# Reading a minibinder interface on a MarR family regulator

An arginine, with a positive tip and a long stem that other side chains can lean against, marked one end of a helical binding site on the MarR family DNA-binding transcriptional regulator from Terriglobus. An 86-residue minibinder was modelled against this site.

Target sequence: MFCYCAQARRLARVLTARYDMALAPADLTAAQFETLSLLQAVGTSTGRVLAERLLLSKTTLSRNVKPLIDAGLISARQGDEDARQTLYVLATKGRQRLAKALPLWQAAHNASLEMLGASAAPSQHALQQMTQALR

Starting binder: LKKLTEEERINAAFAYFQRAMDLSDEAFETGTEESIEKLEDLAEETEKAWEEKFKPLKGYPDFKDIESLIKITLEQISQAVSLLRQ

Modelled complex:
């Protein structure tokens, strides 16, 4: 099918499956790894900011962070000025889990670079360009 | 340093990784020699920090994770520069 959306969805499924498998020994999915990494990068954040940065609905974000909160990887609290806001912060246990996951992520990344070969650089550029242009 | 808590030590190592990822994203987006030079400068800074600040933590419980973070950081920078200069 010659459709950007369909092709992107197929690529996302391929990559997600590969990274889910690679990260499983650290008990993280690819999506959970992405969320923890973002929190490490930005610090304390509202659910709105995280959802915007991850390009997720607020409902999807809430569903995705719940297992992370239950496992003690993320702490959540109500915002001081707006009780409807939830503030998230990466907990010490979450930071430690992320550190253990990084070698696994690196191995999957290296395997992807090897399989892509000469296509690696153009693919990286194309993905960034499309996301930036179409957002 | 040895005075930091375990959390502060691992967070200090993570800062280098995060800077490497941010500069790599910038370099792939812009493609400028300046952006590639920033990556190369970070690699030198990271190697110096490894020798002076992190390597002396050998024997601490978190050392293996810290060592892994620094090695991955340097590997990521090297890979990014290599791809950008193809």
């Amino acid at each position: 099918m010659f459709c950007y959306c369909a092709q992107a969805r197929r690529l996302a499924r391929v990559l997600t499956a590969r990274y889910d498998m690679a990260l499983a020994p650290a008990d993280l999915t690819a999506a959970q790894f992405e969320t923890l990494s973002l929190l490490q990068a930005v610090g304390t954040s509202t659910g709105r900011v995280l959802a915007e940065r991850l390009l997720l609905s607020k409902t999807t974000l809430s569903r995705n962070v719940k297992p992370l909160i239950d496992a003690g990887l993320i702490s959540a609290r109500q915002g001081d000025e707006d009780a409807r806001q939830t503030l998230y912060v990466l907990a010490t246990k979450g930071r430690q889990r992320l550190a253990k996951a990084l070698p696994l992520w690196q191995a999957a990344h290296n395997a992807s670079l090897e399989m892509l070969g000469a296509s690696a650089a153009p693919s990286q550029h194309a993905l960034q360009q499309m996301t930036q242009a179409l957002r | 340093l040895k005075k930091l808590t375990e959390e502060e030590r691992i967070n200090a190592a993570f800062a280098y990784f995060q800077r490497a990822m941010d500069l790599s994203d910038e370099a792939f987006e812009t493609g400028t020699e300046e952006s590639i030079e920033k990556l190369e400068d970070l690699a030198e800074e990271t190697e110096k920090a490894w020798e002076e600040k992190f390597k002396p933590l050998k024997g601490y419980p978190d050392f293996k994770d810290i060592e892994s973070l620094i090695k991955i950081t340097l590997e990521q920078i090297s890979q990014a520069v290599s791809l950008l200069r193809q």

At the start, binder helix 1 surrounded that arginine, R95, with E7, I10, N11 and F14, and its far end reached target Q124 and Q132. Binder helix 3 ran along the target from A99 to A121.

All structures and effects here came from computation, not from experiment. Each candidate was made from, and compared with, the best design up to that point, called the parent.

## Around target R95 and K100

The first candidate, E7D, was predicted to be very helpful. Binder E7 had formed a salt bridge with target R95 and a hydrogen bond with T92. Aspartate kept the bridge and rested against both residues, while a few helix 3 contacts shifted. Being one methylene shorter, it may have held the charge pair with less flexibility. D7 was carried forward.

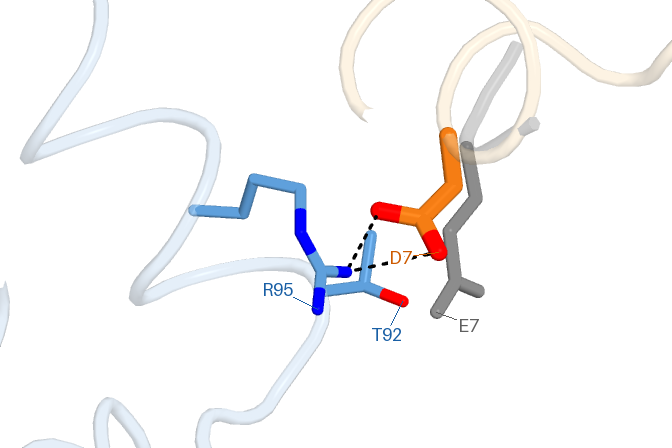
E7D beside target T92 and R95, with the old side chain in gray, the new one in orange and target residues in blue. Dashes in these pictures mark polar contacts in a single prediction; the text follows the consensus of the predictions, so the two can differ.

D65W, on helix 3, was predicted to be very harmful. Binder D65 had lain against target A99 and formed a salt bridge with K100, and the tryptophan version could not be placed reliably on the target. The lost charge, the added bulk or both were plausible causes.

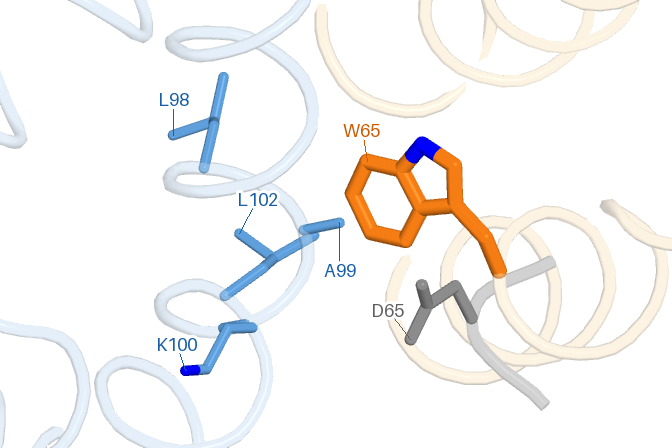
D65W with target L98, A99, K100 and L102.

The prediction for D7Q was also very harmful. The parent's D7 had paired with target R95, whereas this candidate gave no trustworthy complex. A neutral amide cannot form a salt bridge, which was the likely problem.

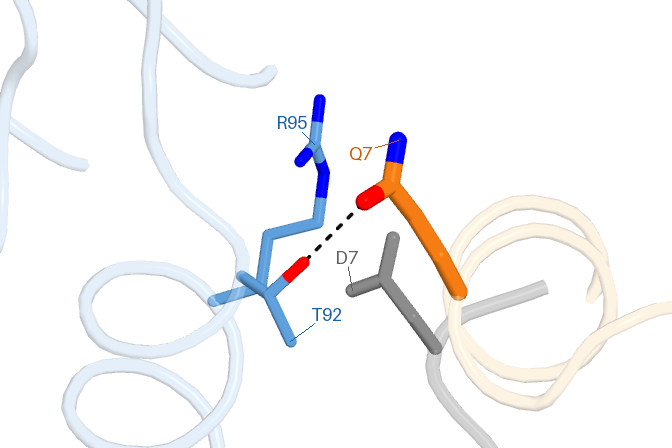
D7Q with target T92 and R95.

## Along binder helix 1

Q18F and E29L came together and were predicted to be helpful. Binder Q18 had touched only target A41, while phenylalanine also covered S37 and Q40. Binder E29 had merely grazed target Q128, Q129 and Q132; leucine settled against them, presumably using their hydrocarbon stems, and made a backbone hydrogen bond with Q128. Binder D25 gained a backbone hydrogen bond to Q128 too, and F28 reached target A121, although binder Q76 lost its bond to Q106. Neither edit could be credited alone, and both entered the parent.

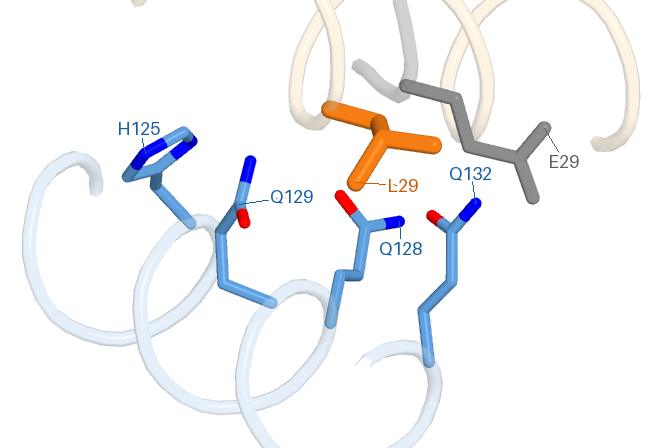
E29L with target H125, Q128, Q129 and Q132.

On this parent, D7S was predicted to be very harmful. No dependable binding arrangement emerged. Serine is short and uncharged, so it probably could not replace the aspartate's hold on target T92 and R95.

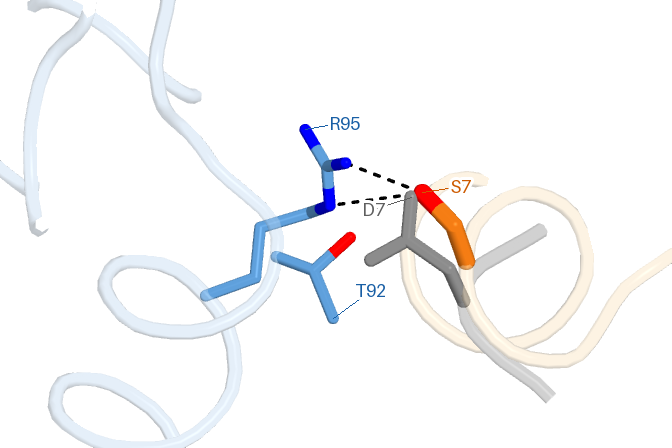
D7S with target T92 and R95.

D7Q, now tried alongside F18 and L29, again came out as very harmful in the prediction. This time the model showed glutamine hydrogen bonding to target R95 in place of the salt bridge, while binder I10, N11 and F14 all lost contact with that arginine. The aspartate may therefore have been holding R95 where its neighbors could reach it.

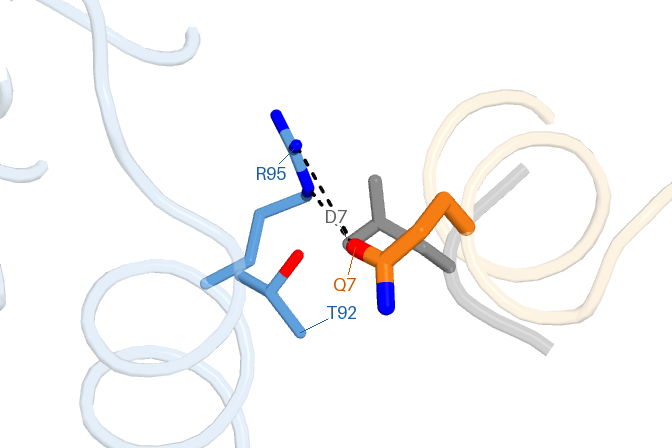
D7Q near target T92 and R95.

F18Y was predicted to be harmless, with no real gain, so F18 stayed. Tyrosine kept the ring's contacts with target S37, Q40 and A41 and added a hydrogen bond to S37. Bonds from binder D25 to target Q128 and from binder E75 to target N110 disappeared, perhaps cancelling any benefit.

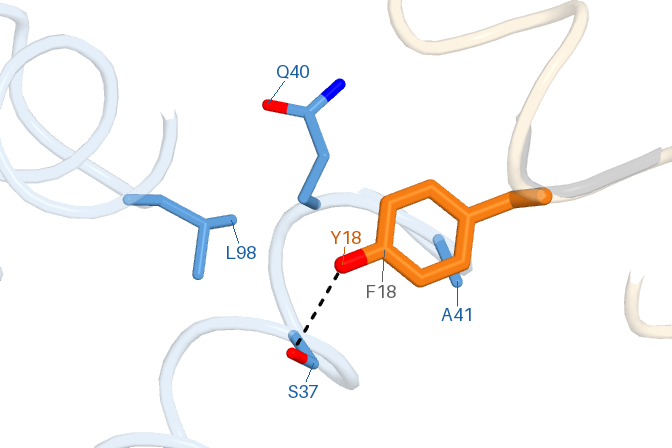
F18Y with target S37, Q40, A41 and L98.

## The rim of the interface and beyond

Near the end of helix 3, L83V was predicted to be very harmful. Leucine had only brushed target L113, A120 and A121. Valine sat against A121, and binder D25 lost its hydrogen bond to target Q128. These small shifts did not explain so large an effect, though valine's shorter reach and poorer fit in helices might have contributed.

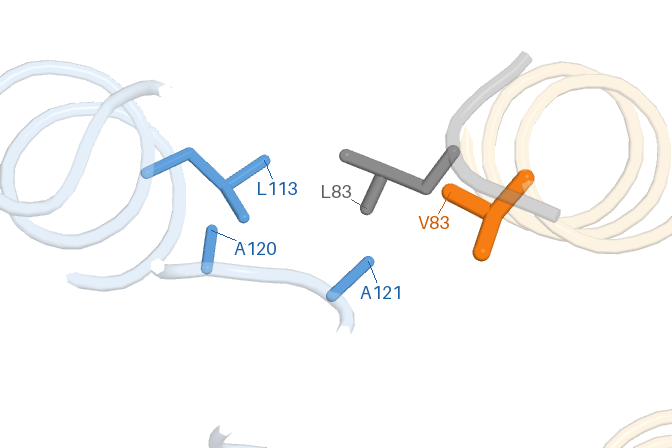
L83V with target L113, A120 and A121.

S35A, on binder helix 2, made no appreciable predicted difference. Neither serine nor alanine had a lasting contact with the target, and this harmless edit was not kept.

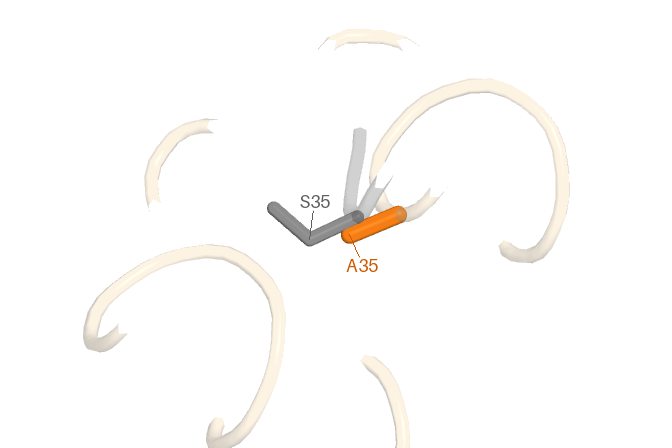
S35A, with no target residue near enough to draw.

The loop edit T32S was likewise predicted to be harmless and left the parent unchanged. Binder position 32 did not engage the target consistently before or after, so the missing methyl group presumably mattered little.

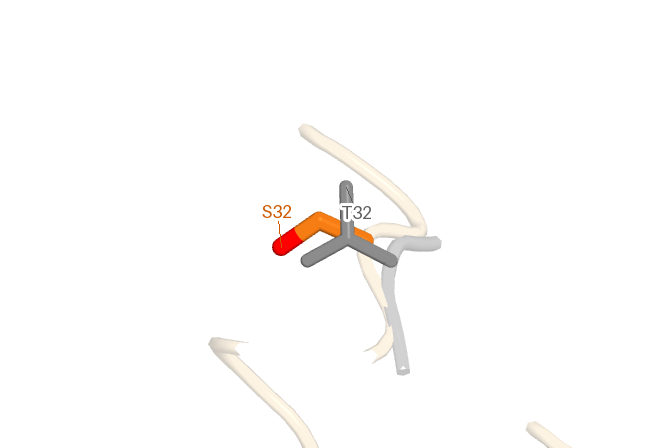
T32S, with no target residue within drawing range.

## Target R95 and the glutamine-rich helix

The pair D7N and F28R was predicted to be very harmful. In the parent, D7 had bridged to target R95, and F28 had lain over target A121 and Q124 with a backbone hydrogen bond to H125. The candidate had no reliable bound structure. Losing the charge at position 7 could have been enough, so the effect of R28 remained unknown.

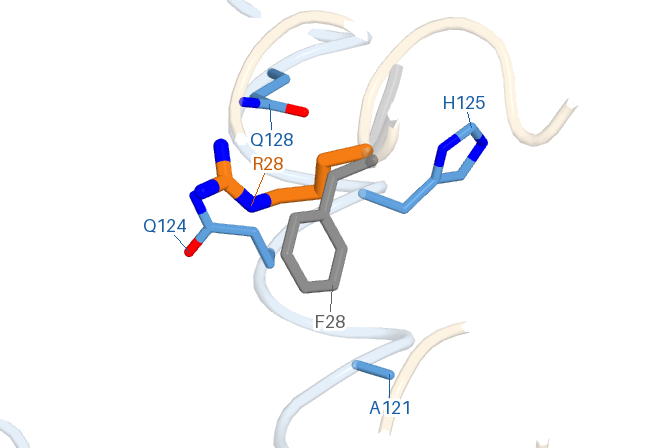
F28R laid onto the parent's pose, with target A121, Q124, H125 and Q128.

A very harmful result was also predicted for L29S. Leucine had nestled among target Q128, Q129 and Q132, but serine kept no stable contact. Binder D25 also lost its bond to Q128, and binder F28 left A121. A small polar side chain apparently could not keep this end of helix 1 seated.

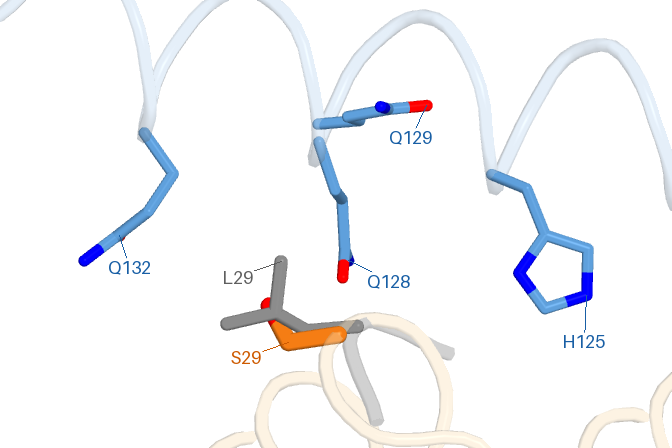
L29S with target H125, Q128, Q129 and Q132.

## The patch around target L102 and its flanks

L69I was predicted to be helpful and became part of the parent. Both isomers touched target L102, and the only new contact lay elsewhere, between binder F18 and target L98. The different branching may have let the helices settle more snugly on this nonpolar patch, but the local contacts did not show why.

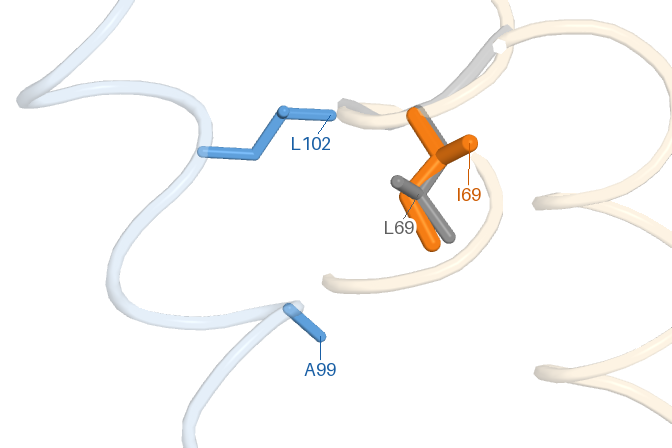
L69I with target A99 and L102.

Together, E6S and F18T were predicted to be harmless, and neither was carried forward. Binder E6 had only skimmed target Q96, and serine gave that up. Threonine retained target A41 but lost the ring's contacts with S37, Q40 and L98. Gains elsewhere, including contacts from binder E75 and Q76 to target Q106, may have compensated.

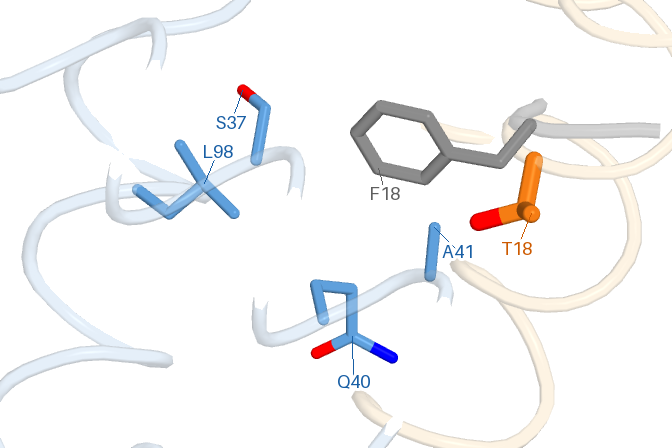
F18T with target S37, Q40, A41 and L98.

With F28Y, the prediction stayed level with the parent, making it another harmless edit that was not adopted. Tyrosine preserved the contacts with target A121, Q124 and H125, although binder D25 and L29 lost hydrogen bonds to target Q128. The shared ring seemed to do the same job with or without a hydroxyl.

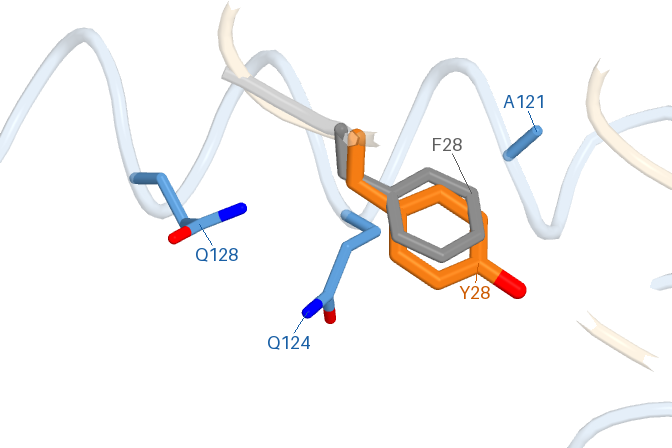
F28Y with target A121, Q124 and Q128.

Combining D7H with F14D was predicted to be very harmful. Binder D7 had supplied the salt bridge to target R95, and F14 had fitted among target Q40, R95, L98 and A99. No credible complex was obtained after the change. Removing the acid and putting a charge into a largely nonpolar contact were both plausible causes, and they could not be separated.

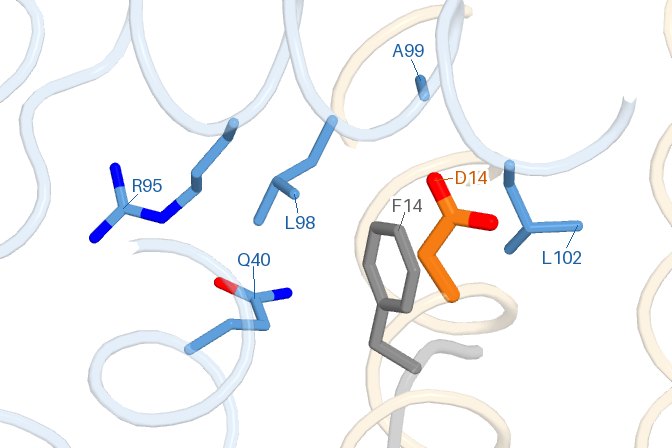
F14D with target Q40, R95, L98, A99 and L102.

F18N was predicted to be harmless but no improvement, so the parent stood. Asparagine traded the ring's broad coverage for contact with target A41 and a hydrogen bond to the backbone of Q40. As with threonine, binder E75 and Q76 gained contacts with target Q106. Position 18 appeared to tolerate quite different chemistries.

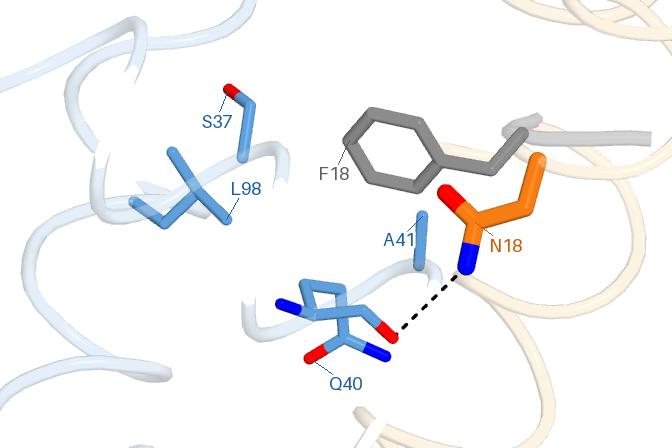
F18N with target S37, Q40, A41 and L98.

For F17I, the predicted effect was harmful. Phenylalanine had spanned target L102 and W105, while isoleucine reached only L102. Binder F14, F18 and F28 also lost their respective contacts with target R95, L98 and A121. New hydrogen bonds from binder D7 and N11 apparently did not make up for the ring's reach, and F17 was retained.

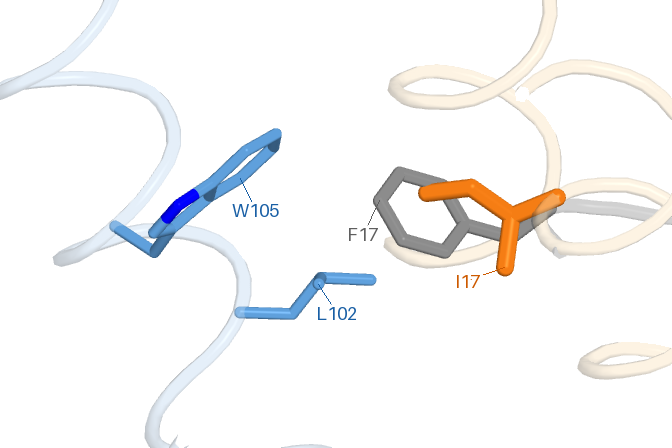
F17I with target L102 and W105.

## The whole interface

The best design carried E7D, Q18F, E29L and L69I. It was predicted to be far better than the start, and its interface was modelled with confidence.

Final binder: LKKLTEDERINAAFAYFFRAMDLSDEAFLTGTEESIEKLEDLAEETEKAWEEKFKPLKGYPDFKDIESIIKITLEQISQAVSLLRQ

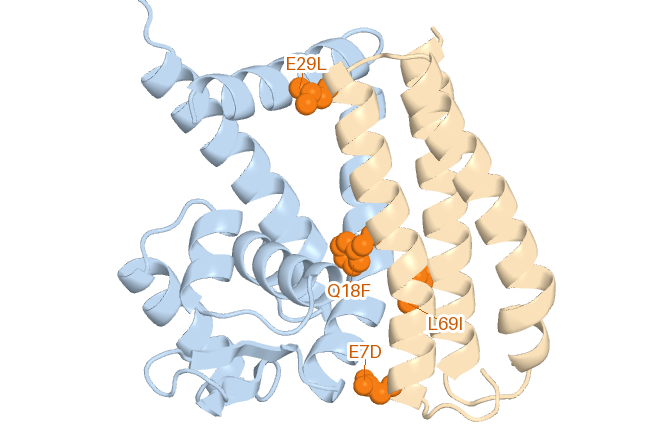
The final complex, with the target in pale blue, the binder in pale orange and the side chains changed by E7D, Q18F, E29L and L69I as orange spheres.

The predictions favored an acid at binder position 7 facing target R95, with aspartate well ahead of glutamate. In the middle of the site they favored nonpolar side chains: an aromatic F17 across target L102 and W105, and isoleucine over leucine at binder position 69. Binder F14 and I72 also covered this patch, though F14 was never edited alone and I72 was never edited. Further along helix 3, the untested polar residues E75, Q76 and Q79 hydrogen bonded within the target's Q106, H109 and N110 cluster.

At the target's glutamine-rich helix, the predictions favored leucine at binder position 29 and accepted either phenylalanine or tyrosine at 28. Binder position 18 took aromatic or small polar residues, and conservative edits at 32 and 35 made little difference. The changes predicted to be worth avoiding were a neutral residue at position 7, a bulky tryptophan in place of the D65 that paired with target K100, and smaller side chains at binder positions 17, 29 and 83.